The target was an anti-sigma factor antagonist from Spirochaetota.

Target sequence: MATMHYIELIPSRETQARCDDCDDFTCRVNLRGNLGIDNAHETAVLLRALVNGGIRRFIINLENLIYVDSTGIGTIIRIKKDVIKANGELVLYNVPPKVNEVFELVNLKEFVKIFYSEHKALEYLRNGQSTPTSS

Starting minibinder sequence: MVTLEEIREKFKELIRSFYKDDFKEKGKELYEMFKEFDEDDPDYEEVEAMINIFLMWAQRYLEYREELRKRR

This is the structural model for those sequences.
């Protein structure tokens, strides 16, 4: 079975007029199977390449994630820090119950926002200017 | 010969070309730079990841273009 994470680009304006100068994509990262010692490094390398390639907005789909360990959690936190340092945003969504038990144990919600659906995650990023930080 | 910064810049160009006609050309340019990147460089792993991302997107790009044709 190919337990492949896969990565998609979503233009900021989906079906609007062609964006010849669109440098503003949202990256959907679909995690599958496990995230831990065996593959967390490779996952981090892929996402760091995207950050260094100019991607600033990430939605991480956990719907098909079965297992996460402390290495996987640490990787999520590190990637979030890298994205924030680049003035971006990274959120999670569709957290399965067993994975959520681990997230609660380490209080992951203090480091990254988590949504029940992709719609909510995209809505948050679309309304990123509605974040109540001082501007 | 090829530096990490040079290949990162090419990768940015590839990303910006995702929905454009020159996507495959930009990917080919990236691949040629990858072939000249030192396999013993500590950053080789990141460059290899760029190639894997391109290959993943090339497959999705073809699917996307086919969907657009069906809507027309």
């Amino acid at each position: 079975m190919a337990t492949m994470h896969y990565i998609e680009l979503i233009p900021s304006r989906e079906t609007q007029a062609r964006c010849d100068d669109c440098d503003d994509f949202t990256c959907r990262v679909n995690l599958r199977g496990n995230l831990g010692i065996d593959n967390a490094h490779e996952t981090a390398v892929l996402l760091r390449a995207l950050v260094n390639g100019g991607i600033r907005r990430f939605i991480i789909n956990l719907e098909n994630l079965i297992y996460v360990d402390s290495t996987g959690i640490g990787t999520i936190i590190r990637i979030k820090k890298d994205v924030i340092k680049a003035n971006g945003e990274l959120v999670l969504y569709n957290v399965p119950p067993k994975v959520n038990e681990v997230f609660e144990l380490v209080n992951l919600k203090e480091f990254v926002k988590i949504f029940y659906s992709e719609h909510k995650a995209l809505e948050y990023l679309r309304n990123g200017q509605s974040t109540p930080t001082s501007s | 010969m090829v530096t990490l910064e040079e290949i990162r810049e090419k990768f940015k160009e590839l990303i910006r070309s995702f929905y454009k006609d020159d996507f495959k050309e930009k990917g080919k340019e990236l691949y040629e730079m990858f072939k000249e990147f030192d396999e013993d460089d500590p950053d080789y792993e990141e460059v290899e990841a760029m190639i894997n991302i391109f290959l993943m997107w090339a497959q999705r790009y073809l699917e996307y273009r086919e969907e657009l044709r069906k809507r027309r």

All structures and binding effects described here were computed, and none was measured.

The first mutant combined R8K and K12L in the binder's first helix, where R8 lay against target N52 and K12 against target G53. With these mutations, predicted affinity fell sharply, and the starting design was retained. Both new residues kept the same partners, so the contacts did not explain the loss.

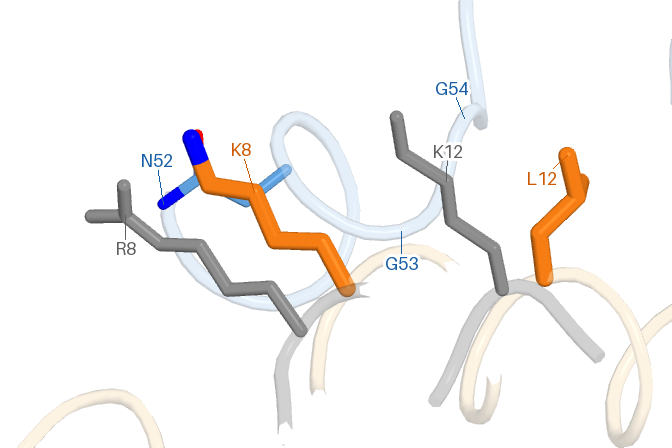
R8K and K12L near target N52, G53 and G54, with old side chains in gray, new ones in orange and target residues in blue. Here and below, any dashes link polar atoms that lie close in one sampled model; a bond that most other predictions lack is treated as absent in the text.

The second mutant carried K12Q, F18L, K20F and E46F. Binder K12 had touched target G53, F18 had touched target L9, and K20 had no stable partner. E46, in the third helix, had contacted target A49 and hydrogen-bonded to target N52. Together the mutations strongly disfavored predicted binding. The binder could not be placed reliably; one possible cause was that a phenylalanine side chain cannot make the bond to N52.

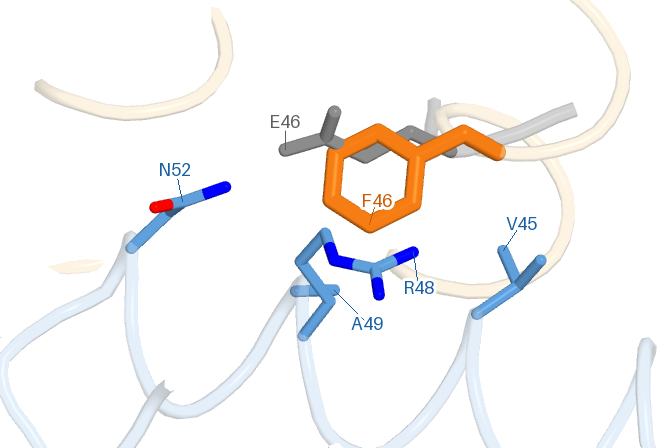
E46F superimposed on the earlier design's pose, beside target V45, R48, A49 and N52.

I15S, Y19N and M56W altered three parts of the binder. I15 had rested on target F25, G53 and I55, and M56 on target Y6 and I7. Loop residue Y19 had touched target P11 and F25 and bonded to the L9 backbone. This mutant showed a large loss in computed affinity. No dependable binding geometry emerged, perhaps because small polar residues at 15 and 19 removed the hydrophobic cover of target F25.

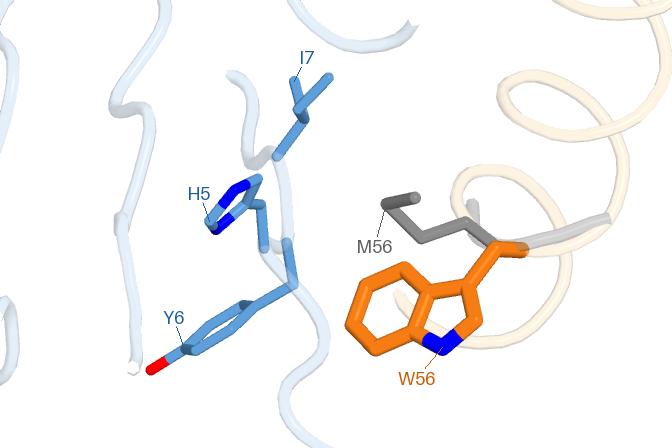
M56W superimposed on the earlier design's pose, beside target H5, Y6 and I7.

Next came R16A, Y19F and A49S. Binder R16 had formed a salt bridge with target D23, Y19 had bonded to the target L9 backbone, and binder A49 had faced target V45 and L46. Modelled binding was weaker than in the starting design. F19 contacted target L9, I10, P11 and F25, but both polar links were gone, and A16 and S49 only grazed the target. Any of these losses could have contributed.

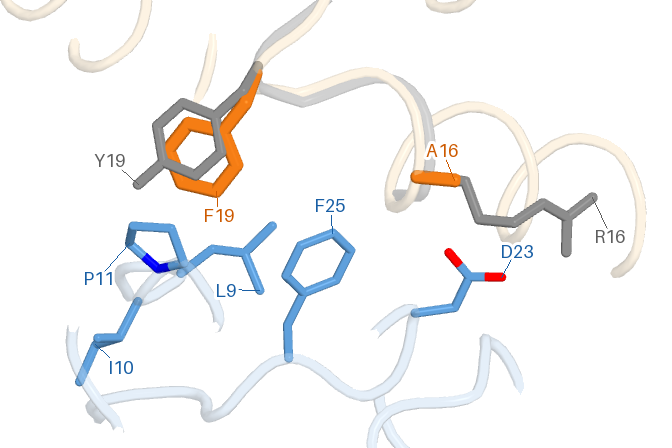
Y19F and R16A with target L9, I10, P11, D23 and F25.

A49W and W57V redistributed bulk along the third helix. Binder A49 had touched target V45 and L46, while W57 had contacted target I7, L9 and L50 and bonded to the I7 backbone. The mutant was predicted to bind about as well as the starting design and was not adopted. W49 added target E42 to its neighbors, whereas V57 retained only packing against target I7 and L9. A gain at one site may have offset a loss at the other.

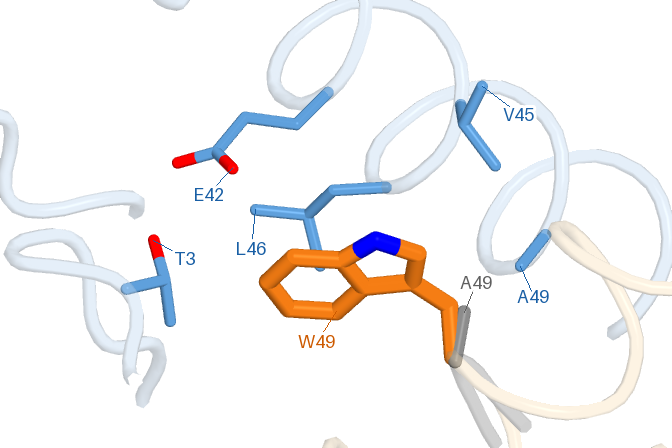
Binder A49W with target E42, V45, L46 and A49.

F18V and E39K changed two binder loops. F18 had touched target L9, and E39 had no persistent contact. Through these mutations predicted affinity rose, and the mutant became the best design so far. V18 reached both L9 and F25 of the target, while K39 found no lasting partner. The compact valine may have fitted this hydrophobic patch better, although an effect of the charge reversal could not be excluded.

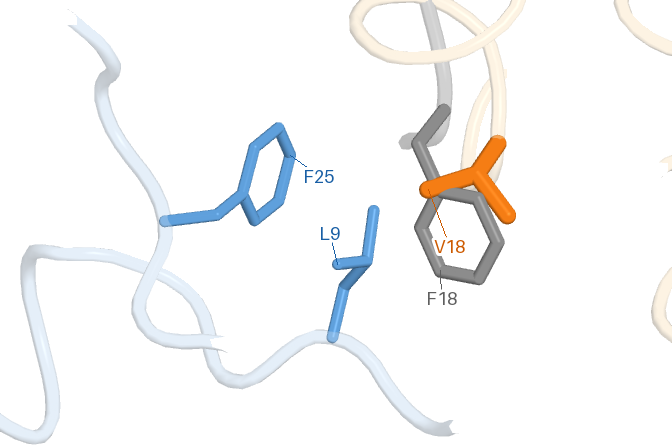
F18V with target L9 and F25.

Y19F, W57L and R60Q were added to that design. Binder Y19 and W57 had bonded to the target backbone at L9 and I7, respectively, and R60 had formed a salt bridge with target E8. The combination favored predicted binding and was carried forward. F19 stayed on target P11 and F25, L57 stayed on target I7 and L9, and binder M56 gained target L46. Q60 lay against target E8 and bonded to the L9 backbone, plausibly replacing the bond lost with the tyrosine hydroxyl.

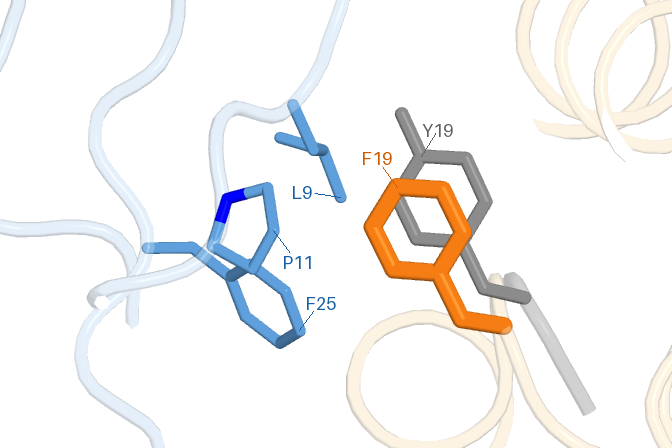
Y19F with target L9, P11 and F25.

The next mutant carried V18F, M56K and Q60D. Binder V18 had touched target L9 and F25, M56 target Y6, I7 and L46, and Q60 target E8 and the L9 backbone. The result was a large loss in computed affinity. F18 lost target F25, and K56 bonded to the target H5 backbone but packed only against I7. D60 bonded to target Y6 yet sat close to the acidic E8. Charge repulsion and reduced hydrophobic packing probably outweighed the new bonds.

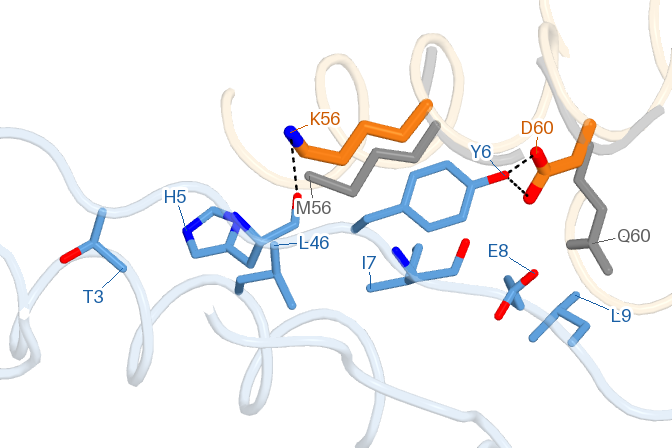
M56K and Q60D with target H5, Y6, I7, E8, L9 and L46.

Of D21E, Q60E and L68E, only Q60E replaced an interface residue, the glutamine that engaged target E8 and the L9 backbone. Modelled binding was weaker than in the best design so far. E60 lost the backbone bond and placed a negative charge beside target E8, while the other two residues remained without stable partners. As with aspartate, an acid at 60 appeared poorly suited to this strand.

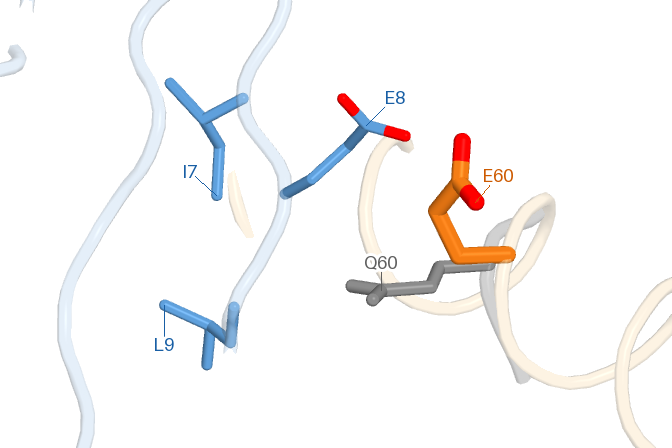
Q60E with target I7, E8 and L9.

F11T, E46W and Q60R followed. Binder F11 had rested on target L50 and G53, E46 had engaged target A49 and N52, and Q60 had bonded to the target L9 backbone. The mutant was predicted to bind far worse. Its position on the target was uncertain, so no new contacts could be assigned. Losing the aromatic packing at 11 and the hydrogen-bond acceptor at 46 were both plausible causes.

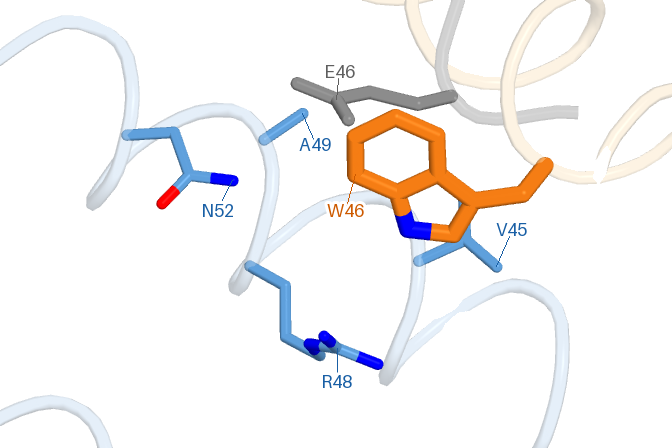
E46W with target V45, R48, A49 and N52.

K12R was combined with E32Q, Q59P and L68V. Binder K12 had touched target G53, and the other three residues had no regular contact. With these mutations predicted affinity rose, and all four were carried forward. R12 kept G53 and added a hydrogen bond to the target N52 backbone. Binder I15 shifted from target G53 to L9 and F25, while F11 lost target L50 and M56 lost target Y6. The arginine's new bond offered the simplest explanation, but it was not tested alone, and proline at 59 may have altered the third helix.

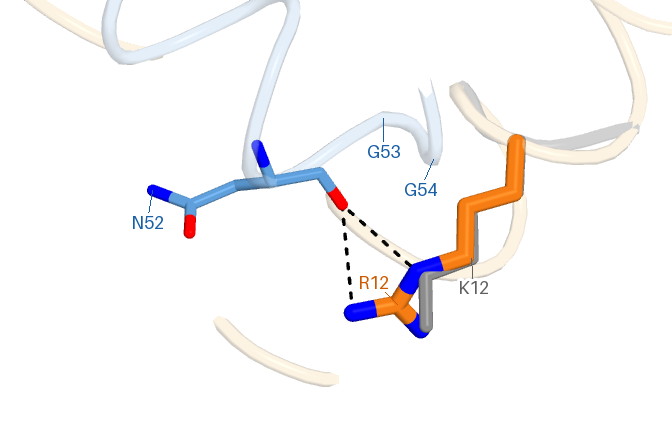
K12R with target N52, G53 and G54.

R8K, E46R, I53V and Q60N were made on this new background. Binder R8 and E46 had both engaged target N52, I53 had lain against target I7, L46 and L50, and Q60 had bonded to the target L9 backbone. The set strongly disfavored predicted binding. K8 and R46 only brushed N52, V53 lost target I7, and N60 bonded to the I7 backbone instead. A looser hold on N52 and the shorter reach of valine may both have mattered.

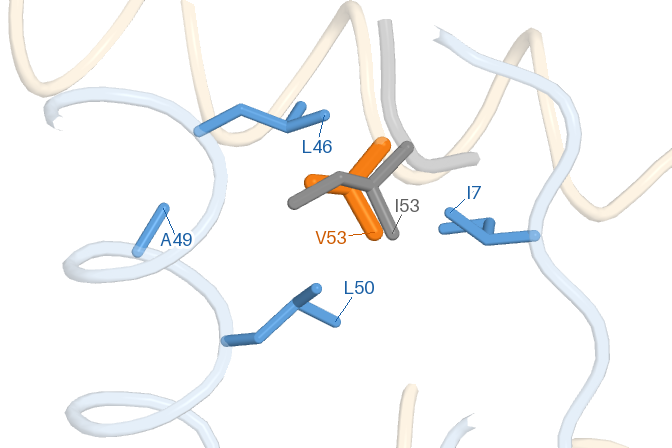
I53V with target I7, L46, A49 and L50.

Another mutant carried R8H, F19E and L57I. Binder R8 had touched target N52, F19 target P11 and F25, and L57 target I7 and L9. It showed a loss in computed affinity. H8 and I57 kept those partners, but E19 gave up its packing for a salt bridge with target R13, and binder I15 also lost F25. The new charge pair apparently did not compensate for uncovering the hydrophobic patch.

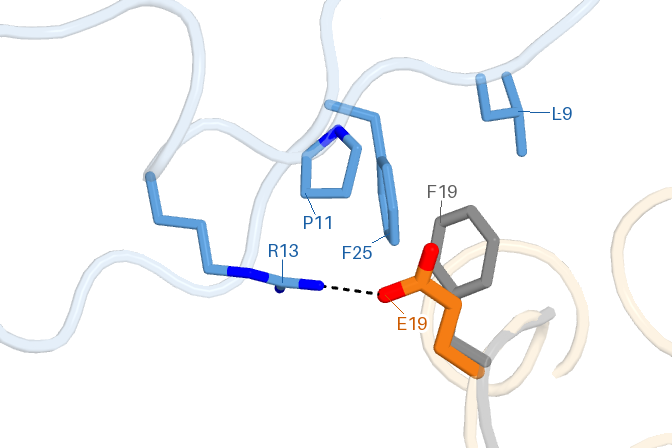
F19E with target L9, P11, R13 and F25.

R16Y and F19H replaced binder R16, which by then only skimmed target F25, and F19, which covered target P11 and F25. Modelled binding was weaker than in the best design so far. Y16 contacted target D23 and F25 and bonded to the G54 backbone. However, H19 scarcely reached target L9, and binder I15 lost L9 and F25, again suggesting that position 19 needed a hydrophobic ring.

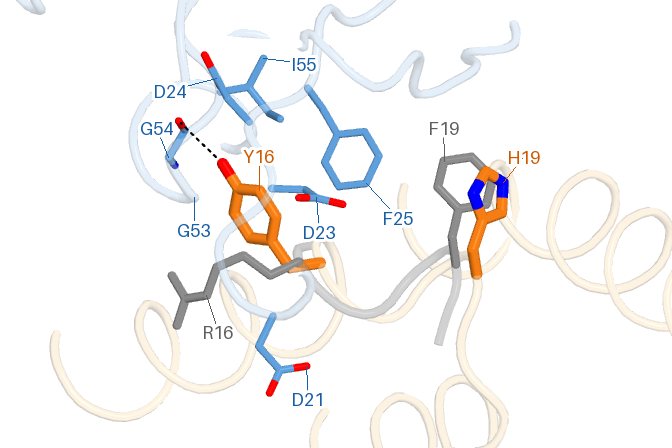
R16Y and F19H with target D23, F25, G53, G54 and I55.

R8S, A49W, I53L and Q60M were tested together. Binder R8 had touched target N52, binder A49 target V45, and I53 target I7, L46 and L50, while Q60 had bonded to the target L9 backbone. The mutant was expected to bind worse. S8 bonded to N52, W49 added target E42 and L46, and L53 kept its neighbors. M60 lay against target E8 and L9 without the backbone bond, a loss that the extra packing may not have repaid.

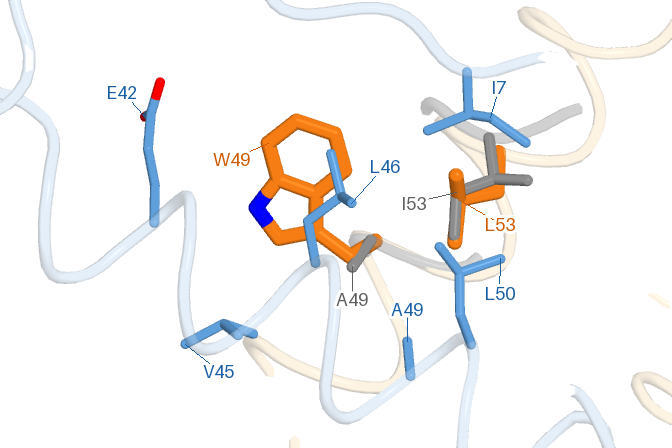
Binder I53L and A49W with target I7, E42, V45, L46 and L50.

R8D, R12E and E46N replaced three binder residues surrounding target N52. R8 had rested against it, R12 had bonded to its backbone, and E46 had also hydrogen-bonded to it. Through these mutations predicted affinity fell steeply. The binder shifted, leaving D8 without a stable partner, E12 on target G53 alone and N46 in marginal contact with target V45. Binder I15 also lost target L9 and F25, suggesting that the contacts around N52 had helped position the first helix.

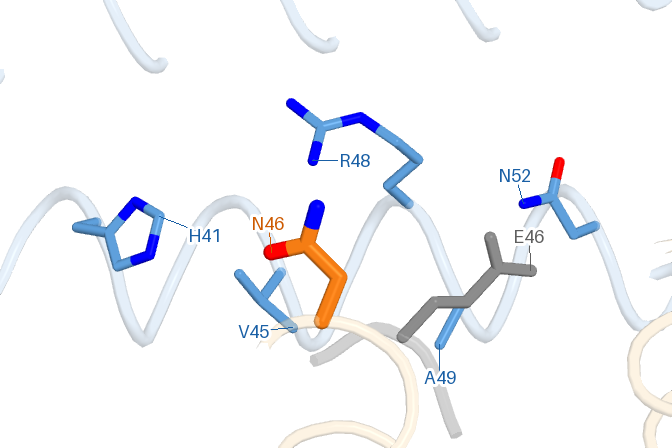
E46N with target H41, V45, R48, A49 and N52.

A49G, M56L, L57Q and Q60M all lay in the binder's third helix. Binder A49 had touched target V45, M56 target I7 and L46, L57 target I7 and L9, and Q60 target E8 and the L9 backbone. The mutations strongly disfavored predicted binding, and no reliable complex was obtained. Glycine may have destabilized the helix, and glutamine at 57 would have faced a nonpolar surface.

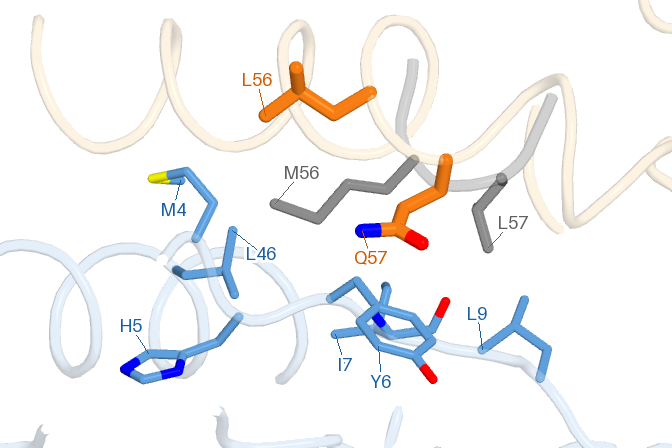
L57Q and M56L superimposed on the earlier design's pose, beside target Y6, I7, L9 and L46.

The best design overall combined F18V and E39K, then Y19F, W57L and R60Q, and then K12R, E32Q, Q59P and L68V. It was predicted to bind far better than the starting design, and its interface was modelled with confidence.

Final sequence: MVTLEEIREKFRELIRSVFKDDFKEKGKELYQMFKEFDKDDPDYEEVEAMINIFLMLAPQYLEYREEVRKRR

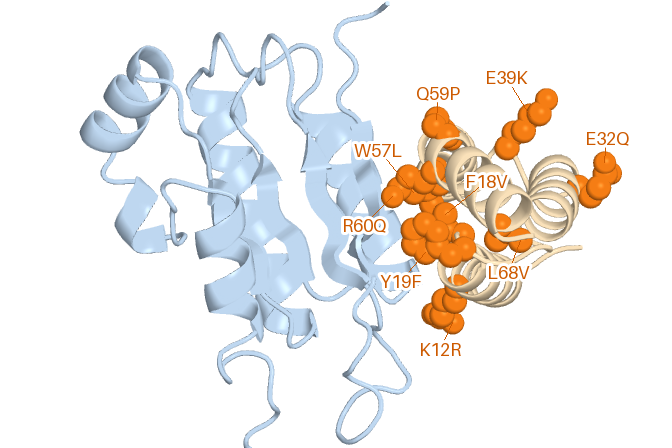
The final complex, with the target in pale blue, the binder in pale orange and side chains that differ from the start as orange spheres.

Because every mutant carried several mutations, preferences at single positions remained inferences. The predictions favored a hydrophobic binder face with two main parts. In the first helix and following loop, aliphatic I15 and V18 and aromatic F19 covered target L9, P11, F25 and I55, with aromatic F11 nearby on target A49 and G53. In the third helix, nonpolar I53, M56 and L57 covered target I7, L9, L46 and L50. Leucine sufficed at 57, as did alanine at binder position 49 against target V45, where tryptophan brought no evident benefit.

Around this face, the predictions favored specific polar contacts: arginines at 8 and 12 and glutamate at 46 around target N52, and a neutral glutamine at 60 bonded to the target L9 backbone. Binder E45 engaged target H41 and R48 but was never varied. The predictions argued against acids at 60 beside target E8, against polar or charged replacements on the hydrophobic face, and especially against replacing E46, since every mutant that did so showed a large computed loss.